The binder covers a helix and neighbouring loops on a response regulator from Belnapia moabensis. Methionine, alanine and leucine make the helical face largely nonpolar, with acidic residues along one side and a lysine-proline-tyrosine loop nearby. All structures and effects on binding described here come from computed models of the complex, not from measurement.

Target sequence: MLKGKRILLVEDEAMLAMALEDMLTEEEATVIGPAASLEQALTITKEALREGGLDATVLDINIAGQQIWPVMELLRSNGVPIVVQTGYTNFHSSNAPVLHKPYSSTELVAALDDATTRMTPAV

Starting binder sequence: SRSRERSERKVRRFIEVYEEALAEGDLDPEKARWGLFVVRYFEDSYPLSEESLRQFEEMKRTLEEKIQ

The predicted pose of the binder on its target:
Amino acid sequence: MLKGKRILLVEDEAMLAMALEDMLTEEEATVIGPAASLEQALTITKEALREGGLDATVLDINIAGQQIWPVMELLRSNGVPIVVQTGYTNFHSSNAPVLHKPYSSTELVAALDDATTRMTPAV
Amino acid sequence: SRSRERSERKVRRFIEVYEEALAEGDLDPEKARWGLFVVRYFEDSYPLSEESLRQFEEMKRTLEEKIQ
Repeated sequence: MLKGKRILLVEDEAMLAMALEDMLTEEEATVIGPAASLEQALTITKEALREGGLDATVLDINIAGQQIWPVMELLRSNGVPIVVQTGYTNFHSSNAPVLHKPYSSTELVAALDDATTRMTPAV
Repeated sequence: SRSRERSERKVRRFIEVYEEALAEGDLDPEKARWGLFVVRYFEDSYPLSEESLRQFEEMKRTLEEKIQ
């Protein structure tokens, strides 16, 4: 359940970003971003962490040809759960749920719920 | 809440984003697959006017051609 959650969205494809934002908004989440570049994602992440925090993130591992690893490190170091999205069918992560494109809104919500459950703060 | 007006505004905004991508030539096969996914998402999520349905059918045809 994503109601009232602050979700960072990192996605450079305008149509997909719009659909993801719509999916999350329909679940009554607050969307932070969308960030379309590494630089924008770093800036938005830092600002969000100062101004209310982040409950989870949906990250595309390939943003405008840039490696997203610095954003992942910043998020992980601040305890923010990550859902990875990818177009690669063979991509795996033991540390985060992976959404293989294309996916449904049901799959997105389930992945975010799983990620927030793994990283839920104590009590 | 005014669900019909909000639905129509969201659909119109999406069509504008699609048209911009098409005009810029920014629809290689992978992006076209995402475009088709998004078209179907909005089509399944919101009631569409007859005009929007016709636009969505044209968009799907164009996107399917670019995937091939």

The 68-residue minibinder meets the target mainly through its first two helices. Each mutant is made from, and compared with, the best binder so far, called the reference. Initially this is the starting design.

## Mutant 1: Y41I

Y41I versus the reference gives the reference a large advantage in predicted binding. Binder Y41, in helix 2, lies against target A19, D22 and M23 and hydrogen-bonds to D22. With isoleucine, the binder cannot be placed reliably, perhaps because this short, branched residue lacks both the ring's reach and the hydroxyl.

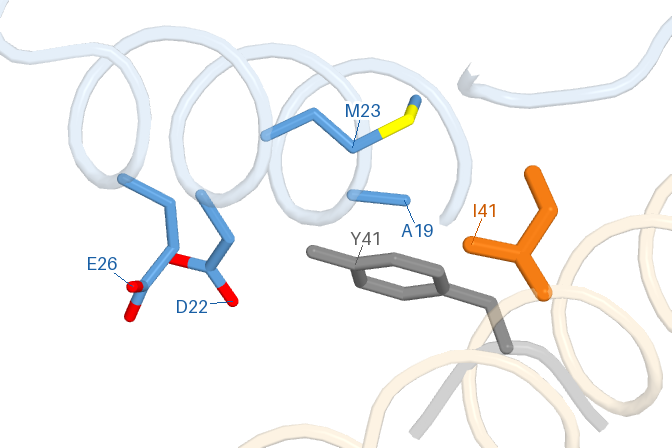
Y41I beside target A19, D22, M23 and E26, with the old side chain gray, the new one orange and target residues blue. These views use one predicted model apiece and draw its polar contacts as dashes; the description keeps to bonds found in a majority of the models.

## Mutant 2: K10N/F14W

Against the reference, K10N/F14W is predicted to make a much poorer binder. In helix 1, binder K10 forms salt bridges with target D22 and E26, while binder F14 rests on target M15 and M18. The mutant has no dependable docking arrangement. Lost charge pairing or crowding by tryptophan could be responsible.

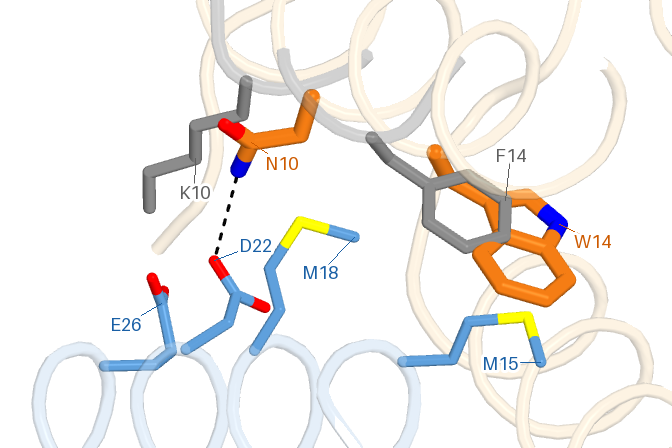
K10N/F14W with target M15, M18, D22 and E26.

## Mutant 3: W34Y

The effect of W34Y on predicted binding is strongly favorable. The helix 2 tryptophan contacts target K101 and P102, whereas tyrosine contacts target L16 and K101. The smaller ring may fit better between the target's helix and loop. W34Y is carried forward in the new reference.

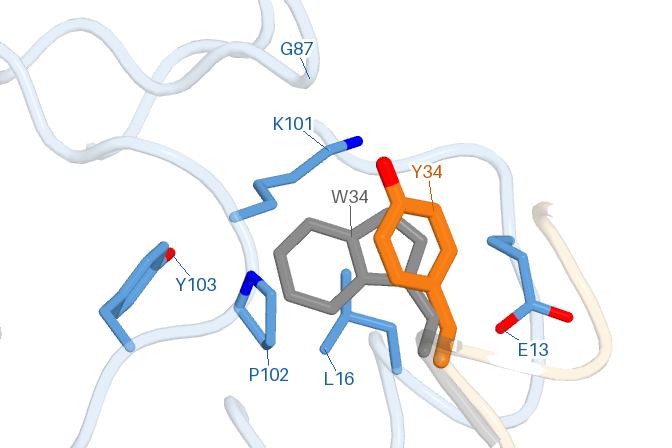
W34Y among target E13, L16, G87, K101, P102 and Y103.

## Mutant 4: V17Q

Between V17Q and the reference, modelled binding heavily favors the reference. Valine and glutamine at this helix 1 position both touch target A14 and M18, so the contacts alone do not explain the loss. A polar amide may be costly to shield from water against these nonpolar residues.

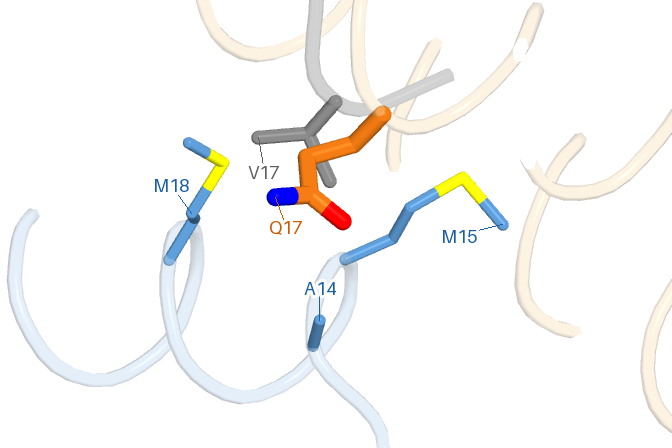
V17Q near target A14, M15 and M18.

## Mutant 5: R33M

Relative to the reference, R33M is expected to leave a far weaker binder. Binder R33, in helix 2, only grazes target K101 and P102, and methionine makes no lasting contact. Such marginal contacts do not account for the size of the effect, which might instead reflect altered charge or helix stability.

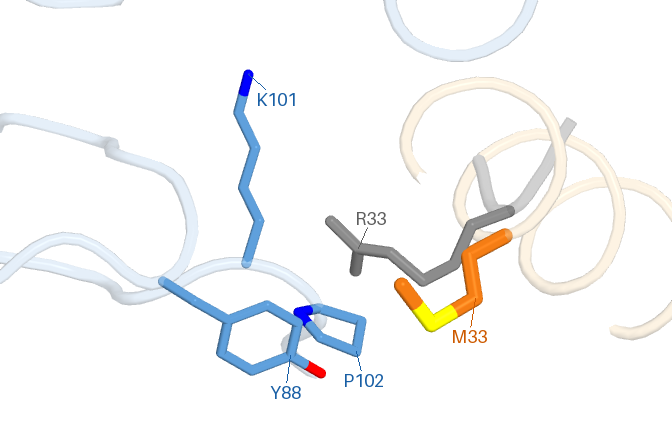
R33M near target Y88, K101 and P102.

## Mutant 6: Y41M

The computed effect of Y41M on binding is severely detrimental. The tyrosine that spans target A19, D22 and M23 gives way to a flexible chain, and no reliable complex emerges. Methionine is longer than isoleucine but also lacks the ring and hydroxyl, suggesting that nonpolar bulk is insufficient here.

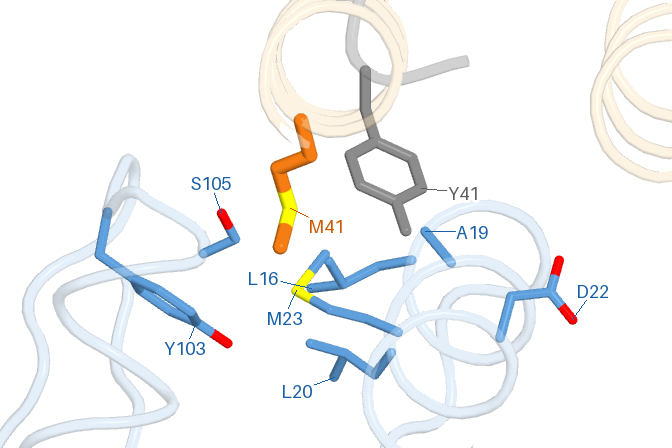
Y41M with surrounding target residues, including A19, D22, M23 and Y103.

## Mutant 7: V17N/R33A

Setting V17N/R33A against the reference leaves the reference far ahead in predicted binding. Asparagine replaces the valine facing target A14 and M18, alanine removes the arginine near the target loop, and the binder's placement becomes uncertain. Earlier losses at each position suggest that either change could contribute.

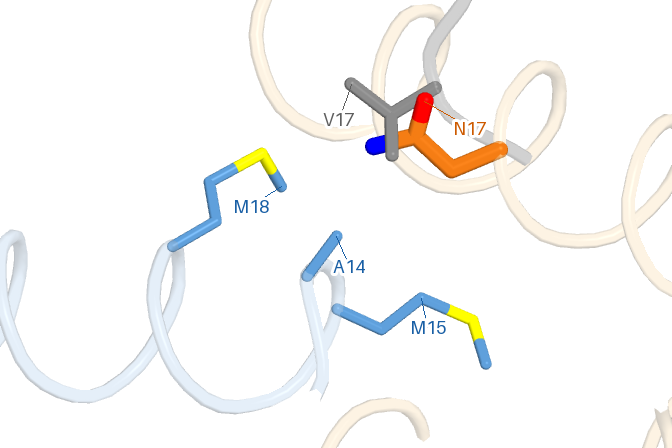
V17N beside target A14, M15 and M18.

## Mutant 8: G35V

Compared with the reference, G35V is predicted to yield a much worse binder. Binder G35, in helix 2, scarcely reaches target M15, whereas valine packs against it. Binder V17 trades target A14 for M15, binder F42 gains target A19, and binder Y34 loses target L16. The added bulk may disturb the surrounding fit, so a new contact need not be a benefit.

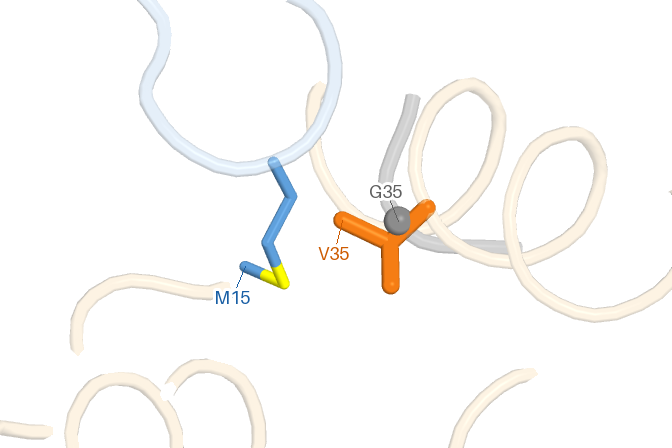
G35V next to target M15.

## Mutant 9: Y41N/Y46D

The effect of Y41N/Y46D on modelled binding is strongly unfavorable. Binder Y41 and Y46, the latter in the loop after helix 2, each pack against and hydrogen-bond to target D22. Without them, no trustworthy binding mode appears. Asparagine may be too short, and aspartate may repel the acidic surface, but their effects cannot be separated.

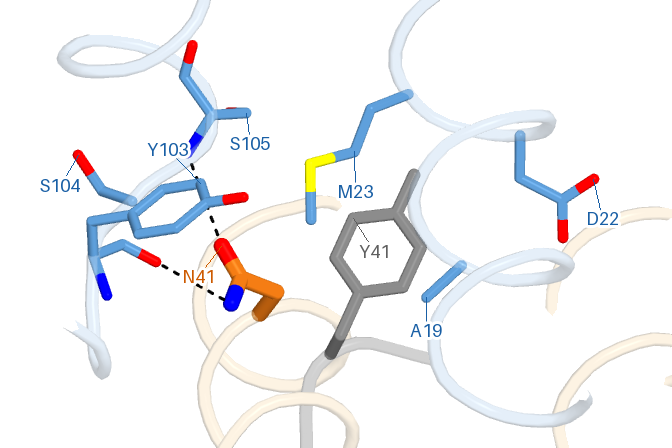
Y41N with nearby target residues, including A19, D22, M23 and Y103.

## Mutant 10: F14L/S45K

F14L/S45K versus the reference gives the mutant the advantage in predicted binding. Leucine preserves phenylalanine's contacts with target M15 and M18. At the end of helix 2, where serine has no persistent partner, lysine forms salt bridges with target D22 and E26 and lies along E26. Elsewhere, binder V17, Y34 and F42 gain target M15, P102 and A19, respectively, while binder F37 loses target L16.

The new charge pairing is a plausible cause of the gain, although neither change is tested alone. Both join W34Y in the reference.

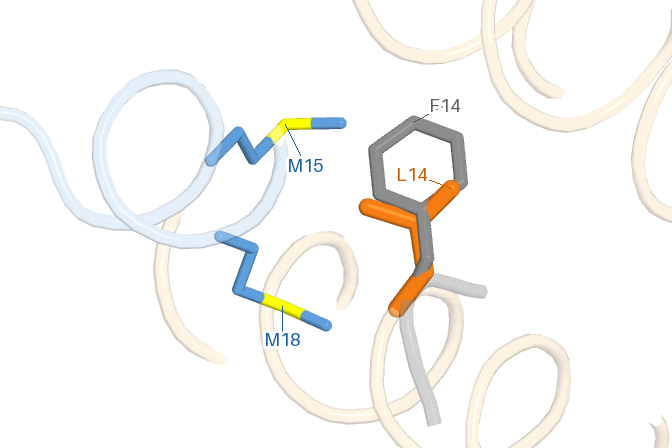
F14L beside target M15 and M18.

## Mutant 11: R13E/L22Y

Against the reference, R13E/L22Y is predicted to produce a poorer binder. Binder R13, in helix 1, leans on target M18, which glutamate only brushes. Binder position 22, in the same helix, has no regular target contact as leucine or tyrosine. Reduced packing, charge reversal or an effect within the binder could each underlie the decline.

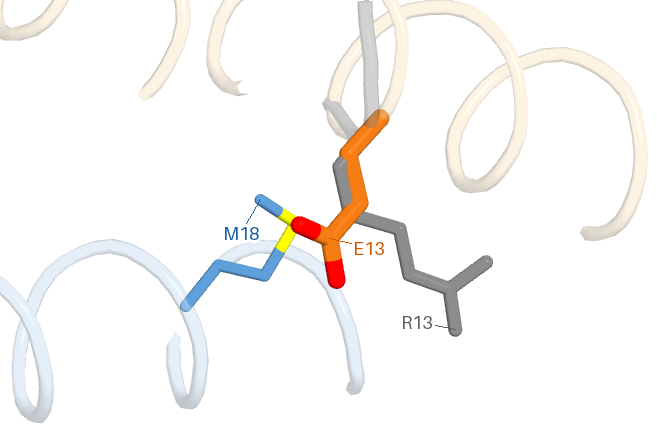
R13E next to target M18.

## Mutant 12: F37M

The expected effect of F37M on binding is detrimental. From helix 2, phenylalanine reaches target M23, P102 and Y103, but methionine retains only P102. Binder Y34 also loses target L16 and P102, and binder Y41 loses target A19. The ring appears to bridge the target's helix and loop and may help seat its neighbours.

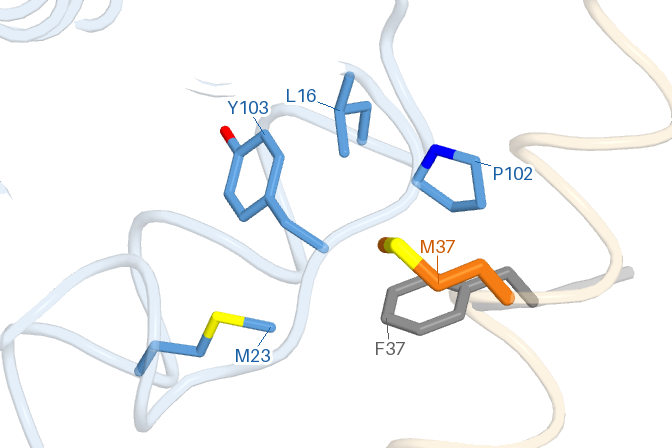
F37M among target L16, M23, P102 and Y103.

## Mutant 13: L14Q

Between L14Q and the reference, computed binding favors the reference by a wide margin. Glutamine keeps leucine's contacts with target M15 and M18 and adds a hydrogen bond to the M15 backbone. However, binder Y34 loses target P102, and binder K45 loses its salt bridge to target D22. The hydrogen bond probably cannot repay these losses and the cost of placing an amide among methionines.

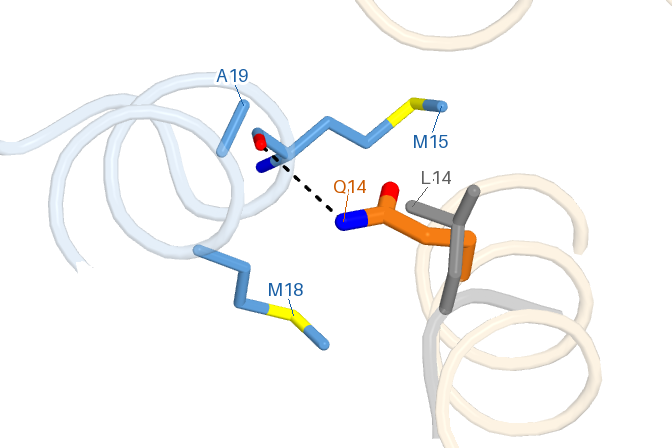
L14Q with target M15, M18 and A19.

## Mutant 14: Y18E

Relative to the reference, Y18E is predicted to leave a much weaker binder. Binder Y18, in helix 1, rests against target M15, while glutamate hardly meets it. Aromatic rings generally pair well with methionine, and a carboxylate is likely a poor substitute.

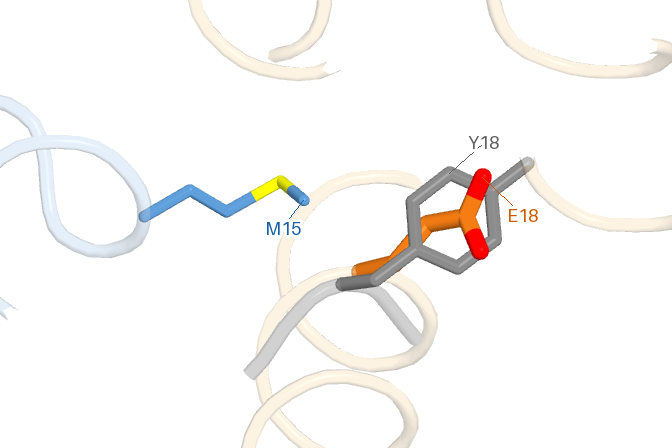
Y18E beside target M15.

## Mutant 15: R13E/Y46H

The effect of R13E/Y46H on predicted binding is roughly neutral, and the reference is retained. Here glutamate keeps arginine's packing against target M18. Histidine preserves the hydrogen bond to target D22, though not tyrosine's packing. Binder K45 loses its contacts with target D22 and E26, while binder Y41 gains a hydrogen bond to the target M23 backbone. These shifts may offset one another, and R13E is evidently tolerated in this combination.

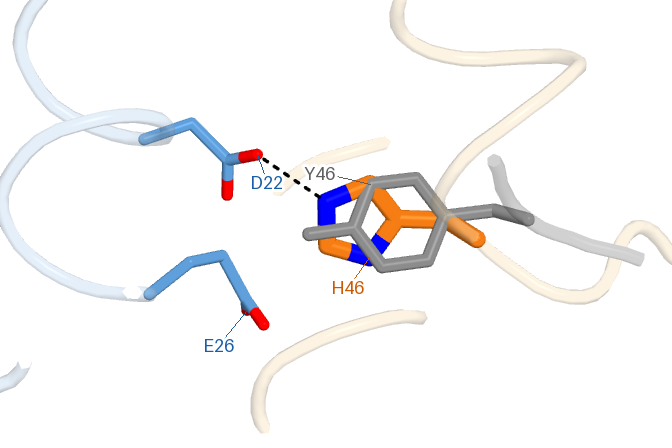
Y46H near target D22 and E26.

## Mutant 16: Y41M

Y41M versus the reference, which now includes F14L/S45K, shows a large predicted binding advantage for the reference. Methionine keeps target M23 but loses A19 and D22, including the hydrogen bond, and the binder shifts. Binder K10 exchanges its salt bridge to target D22 for packing and a backbone hydrogen bond, and binder R13 pairs with D22 instead. Binder V17 leaves target A14 and M15. This rearrangement suggests that tyrosine helps hold the whole binder in register.

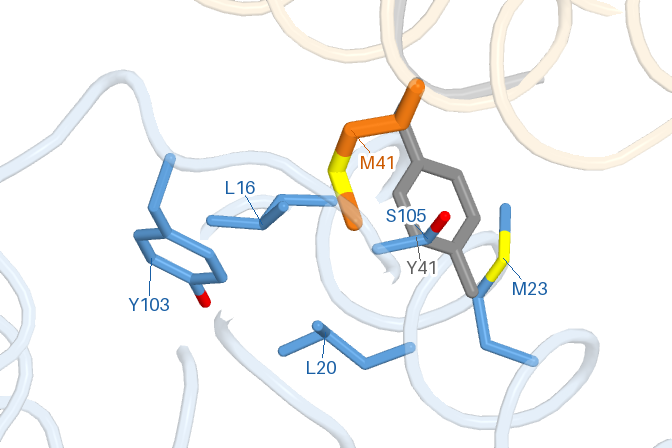
Y41M with target L16, L20, M23, Y103 and S105, the old binder superimposed on the new pose.

## Mutant 17: P47K/L53Q

Against the reference, P47K/L53Q is predicted to leave binding essentially unchanged, and neither change is kept. Binder position 47 lies in a loop and position 53 in helix 3. Neither engages the target consistently before or after, which probably explains the tolerance.

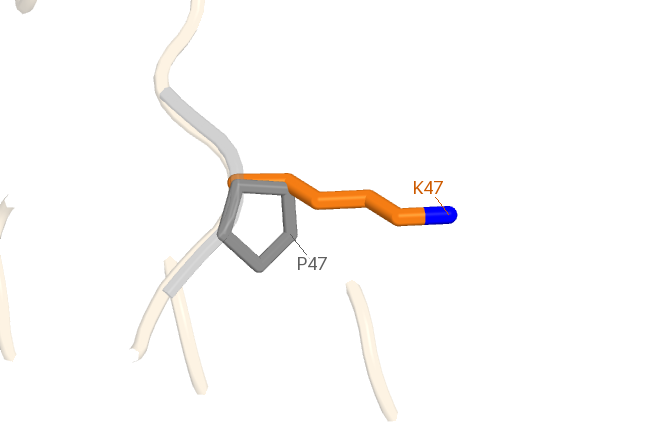
P47K, with no target residue near enough to be drawn.

## Mutant 18: V38E/Y41F

The modelled effect of V38E/Y41F on binding is highly detrimental. Binder V38, in helix 2, sits against target M15, L16 and A19, a nonpolar patch unlikely to accept a charge. Phenylalanine keeps the ring at binder position 41 but lacks the hydroxyl that bonds to target D22. The mutant cannot be docked with confidence, and the pairing leaves the hydroxyl's own importance unresolved.

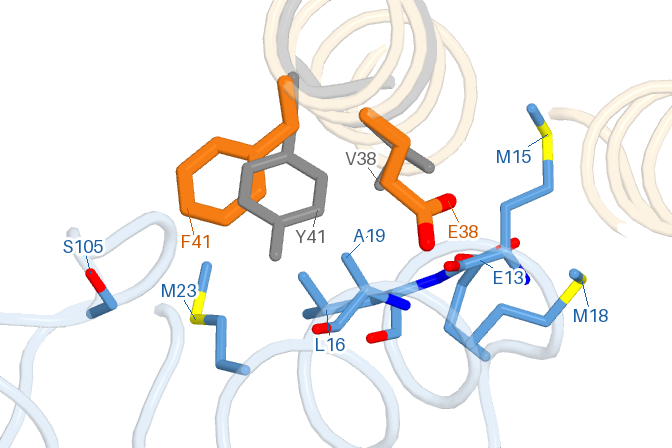
V38E/Y41F superimposed on the earlier design's pose, with target residues including M15, L16, A19 and M23.

## What the predictions favor

The best design is mutant 10, which carries F14L/W34Y/S45K relative to the start. It is predicted to bind far better than the starting design, and its interface is modelled with confidence.

Final binder sequence: SRSRERSERKVRRLIEVYEEALAEGDLDPEKARYGLFVVRYFEDKYPLSEESLRQFEEMKRTLEEKIQ

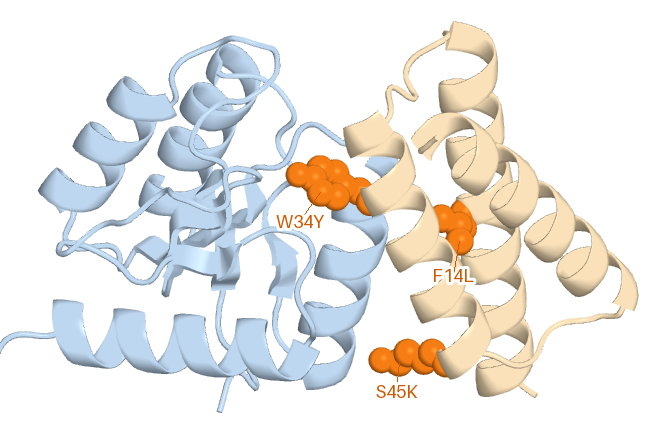
The final complex, with the target pale blue, the binder pale orange and the side chains of F14L/W34Y/S45K as orange spheres.

The predictions favor nonpolar cover over target A14, M15, L16, M18 and A19, supplied by binder L14, V17, Y18 and V38, with glycine preferred to valine at binder position 35. Between the target's helix and its K101 to Y103 loop, they favor aromatic rings: tyrosine over tryptophan at binder position 34 and phenylalanine over methionine at 37. Binder position 41 is best left as tyrosine, which joins nonpolar packing to a hydrogen bond with target D22. Around target D22 and E26, the preferred design offers binder K10, K45 and a hydrogen-bond donor at 46, although these positions are only tested in paired changes.

The predictions argue against amides or acids facing the target's methionine patch, and against replacing binder Y41 or, despite its slight contact, binder R33. Binder positions 47 and 53, outside the interface, appear more forgiving.